A tyrosine on a helix of the target, a GIY-YIG domain-containing protein from Bacillaceae, marked one end of a largely nonpolar site bordered by charged residues. The binder was a 68-residue minibinder that faced this site with two helices. All structures and outcomes were computed, not measured, with each effect obtained by comparing predicted interfaces.

Target sequence: MELKAFNEFLYLHKILPFKENEKWKKITTEYKFKTREELKVHNKEIGRKLKEFGFNKGLYIYVNSKSEILYIGKGVNKGKGILERIKSYSEKACIEDYVPKRKRHENLMNLFRTNFGEISIFVYNIENEYEAIAIEAMLTRVLDPLYVDKYLQNNF

Starting binder sequence: GLERQRRRIKRQIRPTLRRVVRLSDETVAALKAGDRPGAERIYRALQRQIARGKALQEELERVEAAMQ

Computed backbone of the complex, before any changes:
Amino acid sequence: MELKAFNEFLYLHKILPFKENEKWKKITTEYKFKTREELKVHNKEIGRKLKEFGFNKGLYIYVNSKSEILYIGKGVNKGKGILERIKSYSEKACIEDYVPKRKRHENLMNLFRTNFGEISIFVYNIENEYEAIAIEAMLTRVLDPLYVDKYLQNNF
Amino acid sequence: GLERQRRRIKRQIRPTLRRVVRLSDETVAALKAGDRPGAERIYRALQRQIARGKALQEELERVEAAMQ
């Protein structure tokens, strides 16, 4: 009942439901250990899909084959949009000898590796950083992904 | 001068970002409490802070260009 009320509010503002439609575009891929060459092919295909969708700024939601929401993030920074973020996560997940430099990188690596297999990445175009931050925060509270970035954890 | 103006604008950006995150969480909290009118009022306040953030960033860009 409470979740239904949240969906109704966010539906009126066209943020939910998140599913493949005119706003949410879906990329299906596979996370498993890969060579650097295999990763290059993997990333080129994702880049092709994003180019076809026509945007590289906004939000992304990672979902595993069990329909569990793994991670919600944004790519709106100068020089680092959605594709750059996804490529970074694919490297962390798929390159077996990847060495994380930060605890956050290690946490994301472990998240994706414990969820190897089919991965769906839903992307939503938002060009403005402040709007992306707001919607990321709201979606995180509504959808409750398995991993939540630290700056979103401490607000309540 | 322009340098003082730039610093003043930059000091306002981070608090504005913090308010955006806080108001986003408060909007969801009001919805969880069943207070739809409250959630809508908080969401409108959130929208004003988003607009403020956009304006601050645009003003910063103008000031920095003028300093070139």

In the starting design, which served as the initial running best, the binder's first helix ran from target Tyr130 past Ala134 to Arg141. Its second helix reached from target Phe9 and His13 to Glu131.

The first variant combined binder Ser24 to Leu with Tyr43 to Trp. Ser24 had rested on target Ala134 and hydrogen-bonded to its backbone, while Tyr43 lay against target Phe9 and His13. Binding was expected to decrease relative to the running best. The variant could not be placed reliably on the target. Either larger side chain may have crowded the interface.

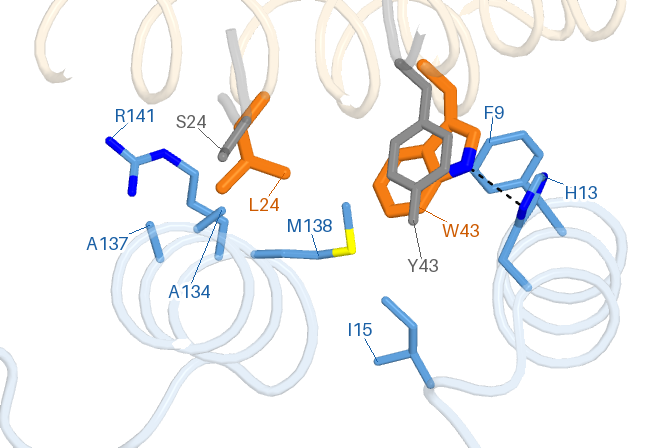
Binder Ser24 to Leu and Tyr43 to Trp near target Phe9, His13 and Ala134, with old side chains in gray, new ones in orange and target residues in blue. The close-ups each come from a single predicted structure, whose polar contacts are dashed; some don't hold up in repeat predictions, and the text doesn't count them.

Binder Val28, which nestled against target Met138, Arg141 and Val142, was changed to Lys. This made predicted binding weaker and left the binding mode uncertain. A positive charge was probably ill suited to a greasy patch flanked by an arginine.

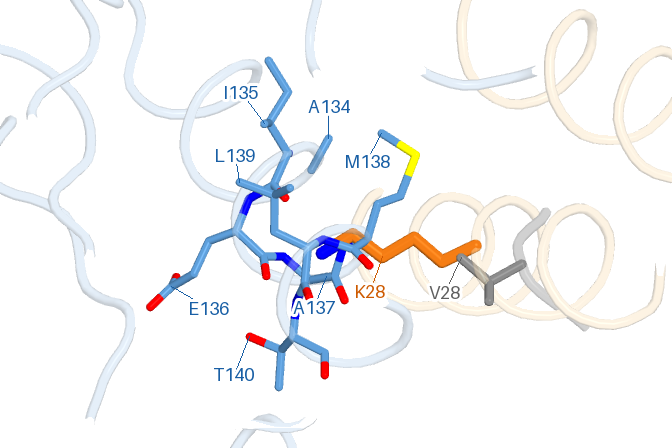
Val28 to Lys, laid onto the earlier design's pose, near target Ala137 and Met138.

Binder Tyr43 to Gln replaced the ring that contacted target Phe9 and His13. The variant's modelled binding underperformed the running best, and no dependable arrangement emerged. A flexible amide presumably could not supply the broad surface that tyrosine offered these aromatic neighbors.

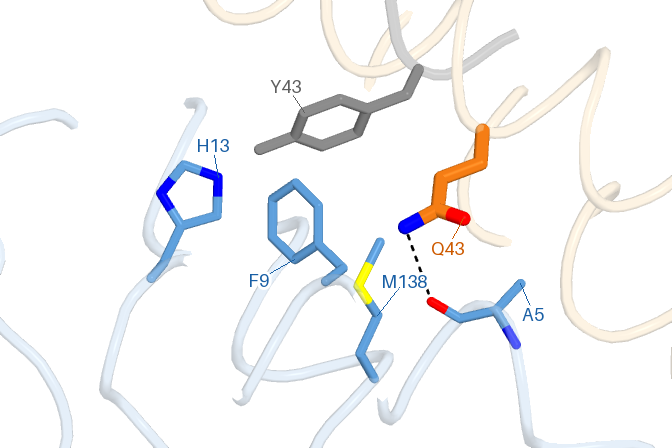
Tyr43 to Gln near target Phe9, His13 and Met138.

Binder Leu46, which covered target Ala134 and Met138, was changed to Glu. Affinity was estimated to be lower than that of the running best, and the complex was poorly defined. The likely cost was stripping water from a carboxylate that neither target side chain could hydrogen-bond with effectively.

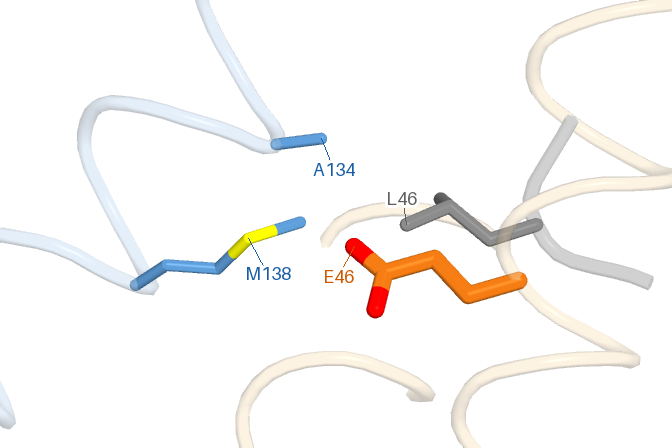
Leu46 to Glu beside target Ala134 and Met138.

Binder Val20 to Leu lengthened a side chain that touched target Ala134. Binding was expected to stay level, and the running best was retained. Leu20 met target Tyr130 instead, as did binder Ile13, so the substitution appeared to trade one nonpolar contact for others of similar value.

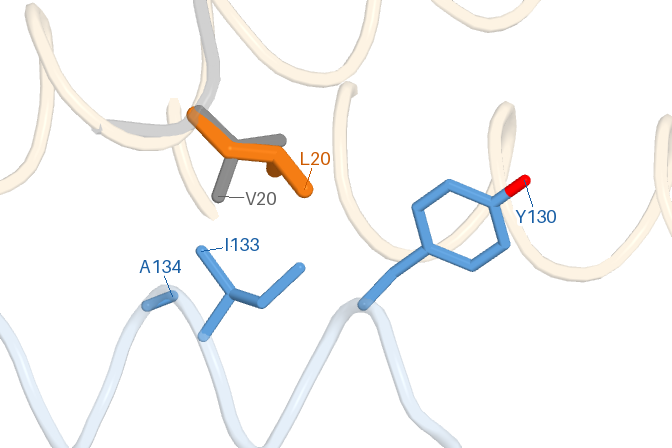
Val20 to Leu near target Tyr130, Ile133 and Ala134.

Binder Leu17 to Glu was paired with Ser24 to Ala. Leu17 had leaned on target Tyr130 and Ile133, and Ser24 had hydrogen-bonded to the backbone of Ala134. The pair made predicted binding stronger and became the running best. Glu17 kept both of leucine's partners despite lying near the like charge of target Glu129, and Ala24 still touched Ala134. Binder Gln57 now contacted Tyr130 and hydrogen-bonded to Glu129. The serine's hydrogen bond seemed dispensable, but this variant alone could not apportion the gain.

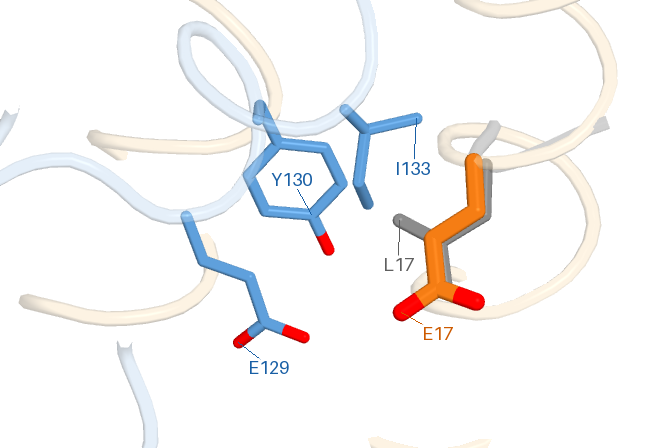
Leu17 to Glu near target Glu129, Tyr130 and Ile133.

Binder Ile50, set among target Tyr130, Glu131 and Ala134, was changed to Leu. Modelled binding fell far short of the running best, with no trustworthy placement. Because the two residues are isomers, the loss suggested that this spot depended on shape as well as hydrophobicity.

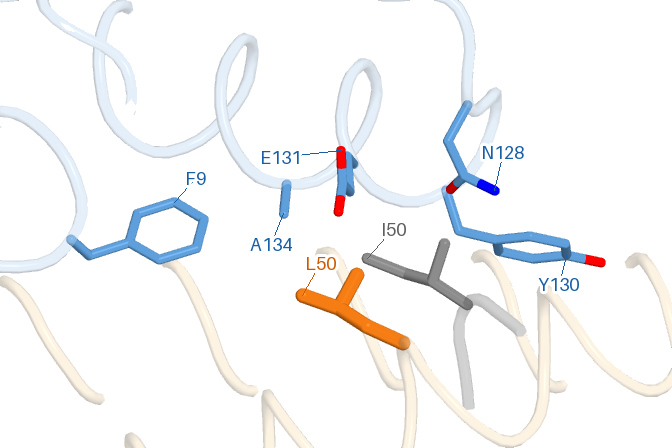
Ile50 to Leu near target Tyr130, Glu131 and Ala134.

Binder Ala39 to Val enlarged a residue that only grazed target Phe9. Affinity was estimated to be much lower than that of the running best, and the binder's position became uncertain. So light a contact did not explain the loss, although valine's bulk or poorer helix propensity may have disturbed the binder itself.

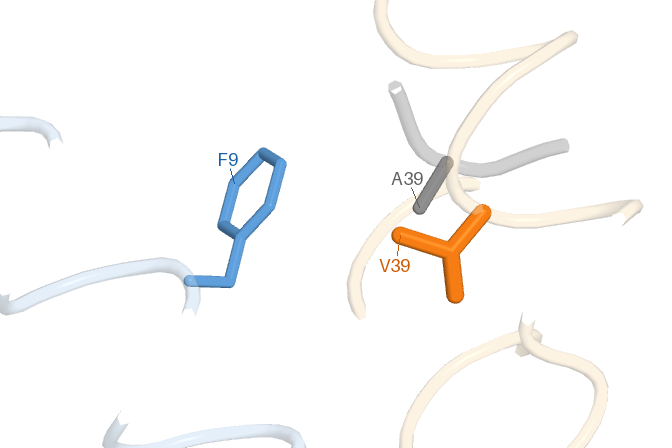
Ala39 to Val beside target Phe9.

Binder Gln57, which hydrogen-bonded to target Glu129 and lay against Tyr130, was changed to Tyr. Binding was expected to drop sharply relative to the running best. No credible complex resulted, possibly because a rigid ring could not fit where the slender amide had reached.

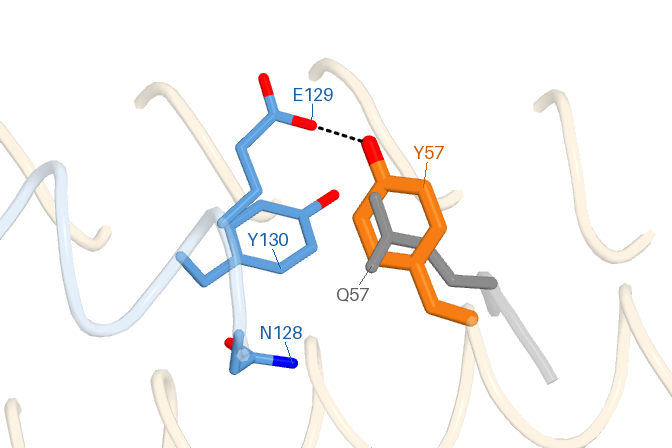
Gln57 to Tyr near target Asn128, Glu129 and Tyr130.

Binder Tyr43 to Ile was combined with Gln57 to Trp. Tyr43 then touched target Phe9, His13 and Met138, and Gln57 touched Glu129 and Tyr130. Together the substitutions made predicted binding much weaker, and the orientation was unresolved. Their effects could not be separated, though both echoed earlier losses from removing the ring at 43 or adding one at 57.

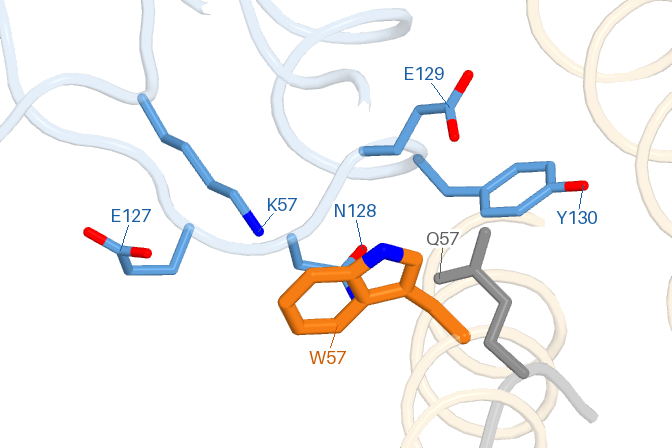
Gln57 to Trp near target Asn128, Glu129 and Tyr130.

Another variant joined binder Val28 to Ile with Glu40 to Lys. In the running best, Val28 contacted target Phe6, Met138 and Arg141, and Glu40 lay against Phe9. Modelled binding greatly underperformed that design, without a reliable placement. Extra bulk at 28, the reversed charge at 40, or both could have been responsible.

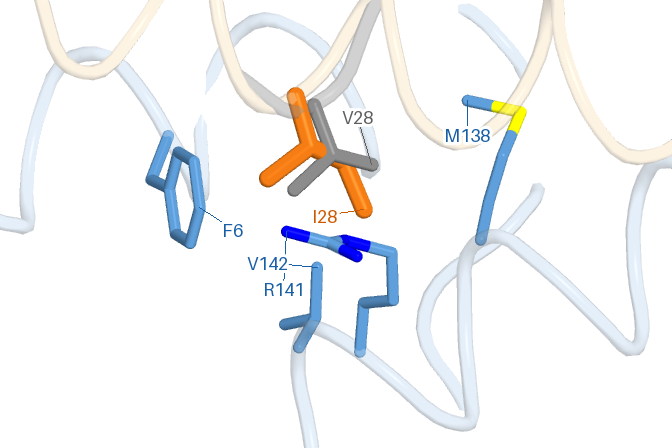
Val28 to Ile, laid onto the earlier design's pose, near target Phe6, Met138, Arg141 and Val142.

Binder Leu31, which rested on target Phe6 and Phe9, was changed to Gln. Affinity was estimated to be close to that of the running best, which was kept. Gln31 had no consistent partner, and binder Tyr43 lost touch with Phe9. These peripheral contacts apparently contributed little.

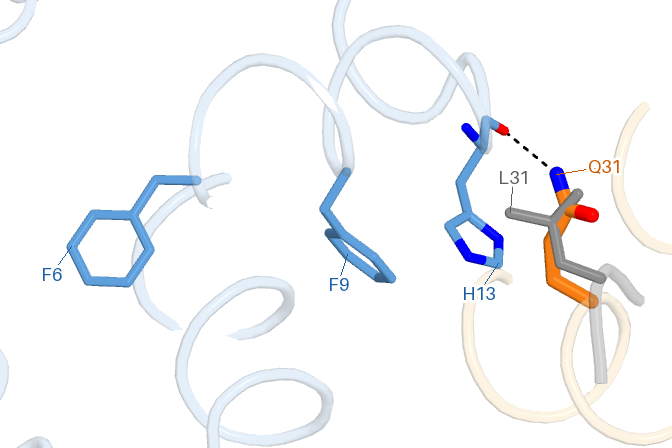
Leu31 to Gln near target Phe6, Phe9 and His13.

Binder Glu17 to Asn shortened and neutralized the residue lying on target Tyr130 and Ile133, close to Glu129. Binding was expected to decrease relative to the running best. Asn17 hydrogen-bonded to Tyr130 and still touched Ile133, and binder Asp25 reached target Phe156, but Gln57 lost its hydrogen bond to Glu129. Relieving the like-charge pairing seemingly did not make up for the altered fit around Tyr130.

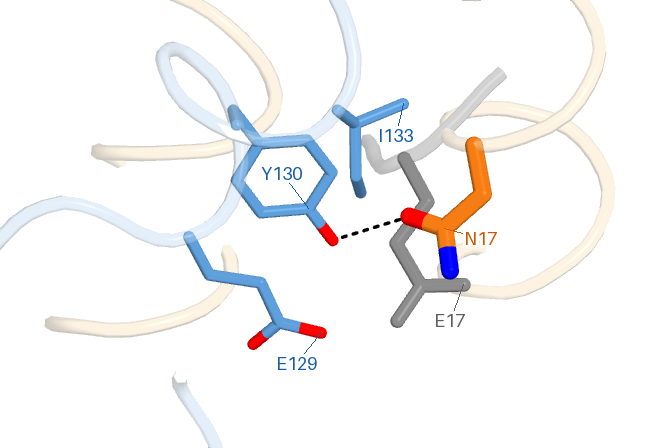
Glu17 to Asn near target Glu129, Tyr130 and Ile133.

Binder Glu26, which had no persistent contact with the target, was changed to Gln. This made predicted binding stronger, and the variant became the running best. Gln26 likewise stayed off the target, while binder Thr27 gained a contact with target Met138 and Leu31 lost one with Phe6. The effect was presumably indirect, perhaps through removal of a negative charge, and the contacts did not clearly account for it.

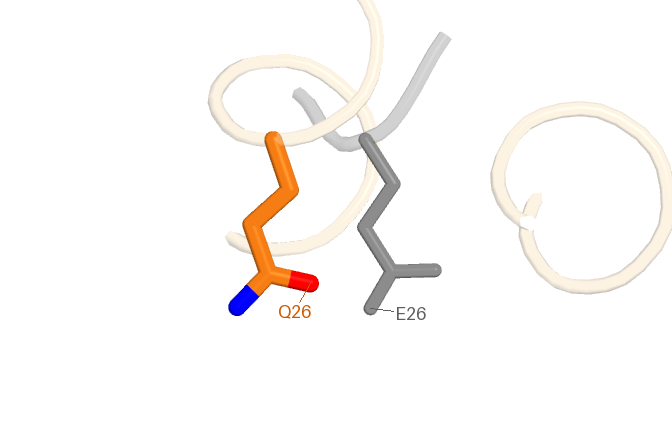
Glu26 to Gln, with no target residue close enough to be drawn.

Binder Val28 to Glu put an acid where valine had contacted target Met138, Arg141 and Val142. Modelled binding was far poorer than that of the running best, and no well-supported complex was found. Although Arg141 offered a possible salt bridge, both charges had now fared badly here, suggesting a need for a compact nonpolar side chain.

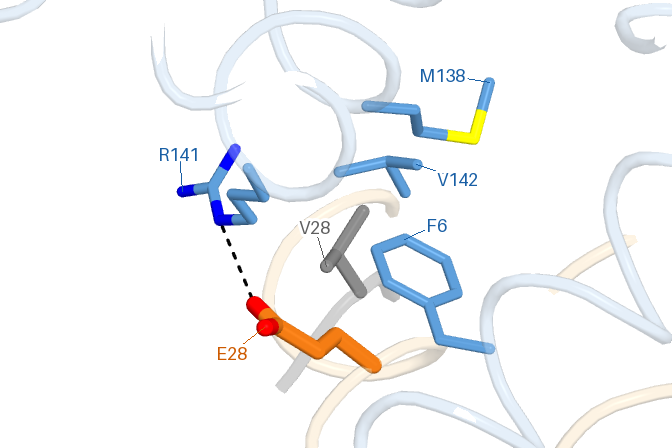
Val28 to Glu near target Phe6, Met138, Arg141 and Val142.

Binder Glu17 to Leu restored the starting residue where glutamate had touched target Tyr130 and Ile133, near Glu129. Affinity was estimated to be lower than that of the running best. Leu17 retained only Tyr130, while binder Ala24 parted from target Met138 and Val28 from Val142. Binder Leu31 regained Phe6, and Arg36 formed a salt bridge with target Glu8. Glutamate may have seated the first helix better, which suggested that it had contributed to the earlier paired gain.

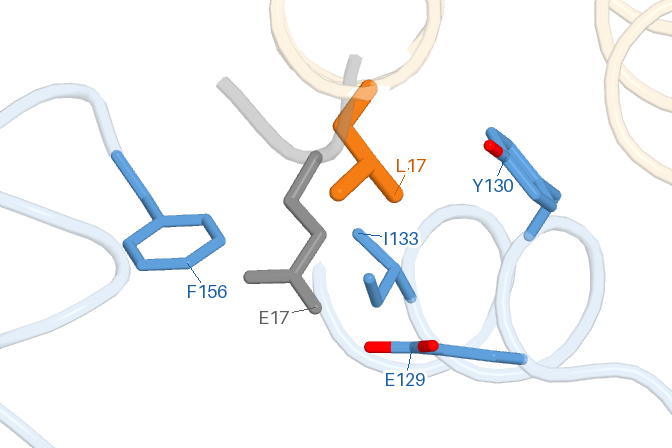
Glu17 to Leu near target Glu129, Tyr130 and Ile133.

Binder Val20, by then touching target Ile133 and Ala134, was changed to Ile. Binding was expected to increase, and this variant became the running best. Ile20 kept both partners and added Tyr130, although binder Thr16 left Tyr130 and Ala24 left Met138. Isoleucine probably extended valine's reach while preserving its branching near the backbone, whereas leucine had reached Tyr130 at the expense of Ala134.

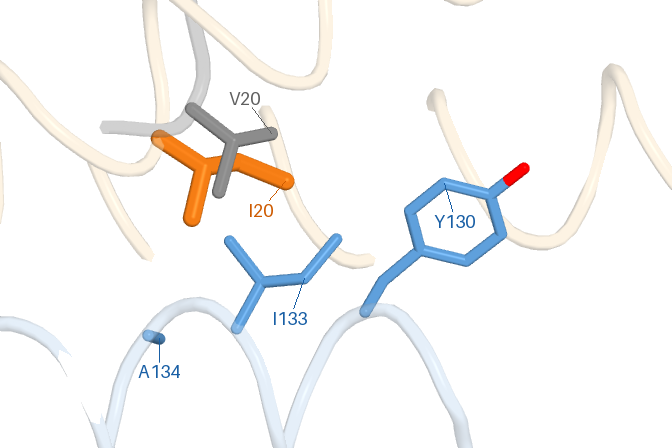
Val20 to Ile beside target Tyr130, Ile133 and Ala134.

Binder Arg18 to Met was paired with Ile20 to Val. Arg18 had lain against target Asn155, and Ile20 had spanned Tyr130, Ile133 and Ala134. The pair made predicted binding much weaker. Met18 found no lasting partner, and Val20 no longer reached Tyr130. Binder Ala24 regained Met138, but Val21 lost contact with target Phe156, Lys54 no longer lay against Glu131, and Lys32 lost its hydrogen bond to the Arg141 backbone. Since the drop was larger than the gain from Ile20, replacing Arg18 probably added to it.

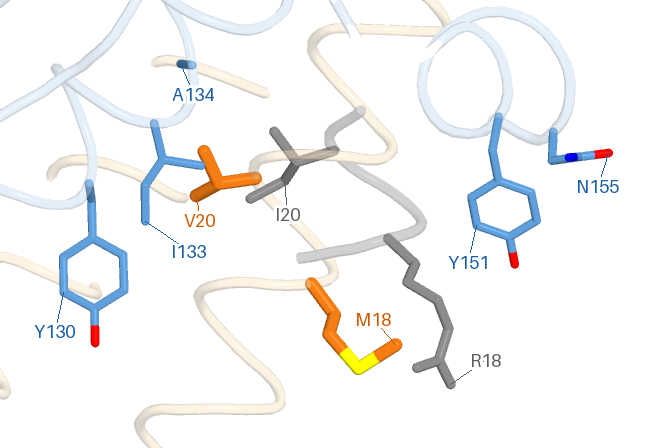
Arg18 to Met and Ile20 to Val near target Tyr130, Ile133, Ala134 and Asn155.

Binder Arg44, which made no regular contact with the target, was changed to Tyr. The variant's modelled binding paralleled the running best, and it was not carried forward. Tyr44 also stayed clear of the target, though binder Glu40 gained a contact with Phe9. The position appeared to lie outside the working interface.

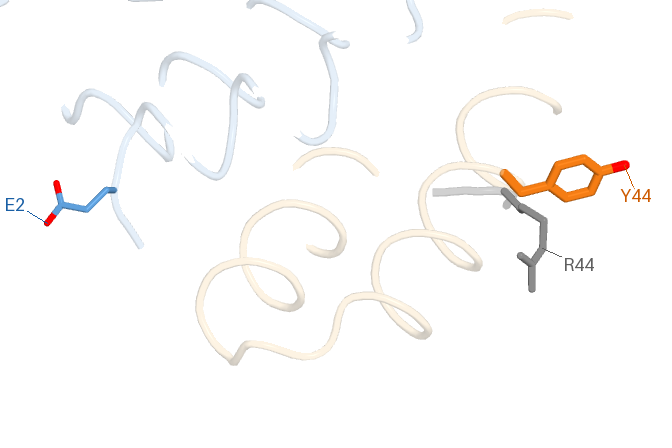
Arg44 to Tyr near target Glu2.

The best design overall carried Leu17 to Glu, Val20 to Ile, Ser24 to Ala and Glu26 to Gln. It was predicted to bind far better than the starting design, with a confidently modelled interface.

Final binder sequence: GLERQRRRIKRQIRPTERRIVRLADQTVAALKAGDRPGAERIYRALQRQIARGKALQEELERVEAAMQ

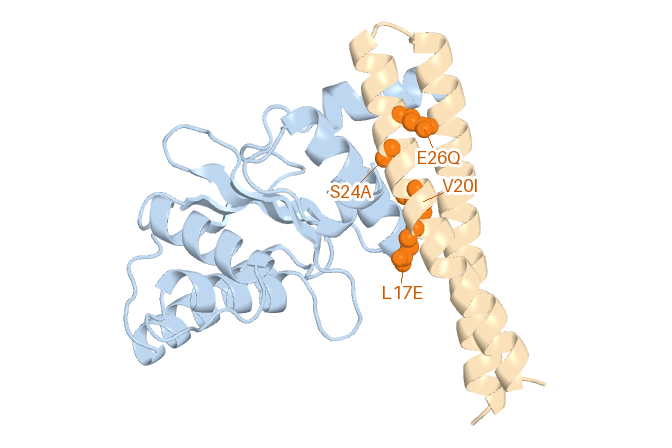
The final complex, with the target in pale blue, the binder in pale orange and side chains that differ from the start as orange spheres.

The predictions favored closely fitted nonpolar side chains along the target helix bearing Tyr130, Ile133, Ala134 and Met138. In the binder these were Ile20 and Ile50 around Tyr130 and Ala134, Leu46 over Ala134 and Met138, and Val28 against Met138, Arg141 and Val142. A small residue at 24 and tyrosine at 43 also appeared suitable. Binder Val21 covered target Tyr151, Leu152, Asn155 and Phe156, but was never varied.

At the rim, the predictions favored Glu17 over Leu or Asn, Gln57 beside target Tyr130, Gln over Glu at 26, and probably Arg18. Salt bridges from binder Asp25 to target Arg141 and from Lys54 to Glu131 persisted, though their value was untested. Positions 31 and 44 tolerated the substitutions tried. The changes to avoid, on these predictions, were a charge at 28 or 46, an aromatic ring at 57, loss of the ring at 43, and even the seemingly conservative Ile50 to Leu and Ala39 to Val.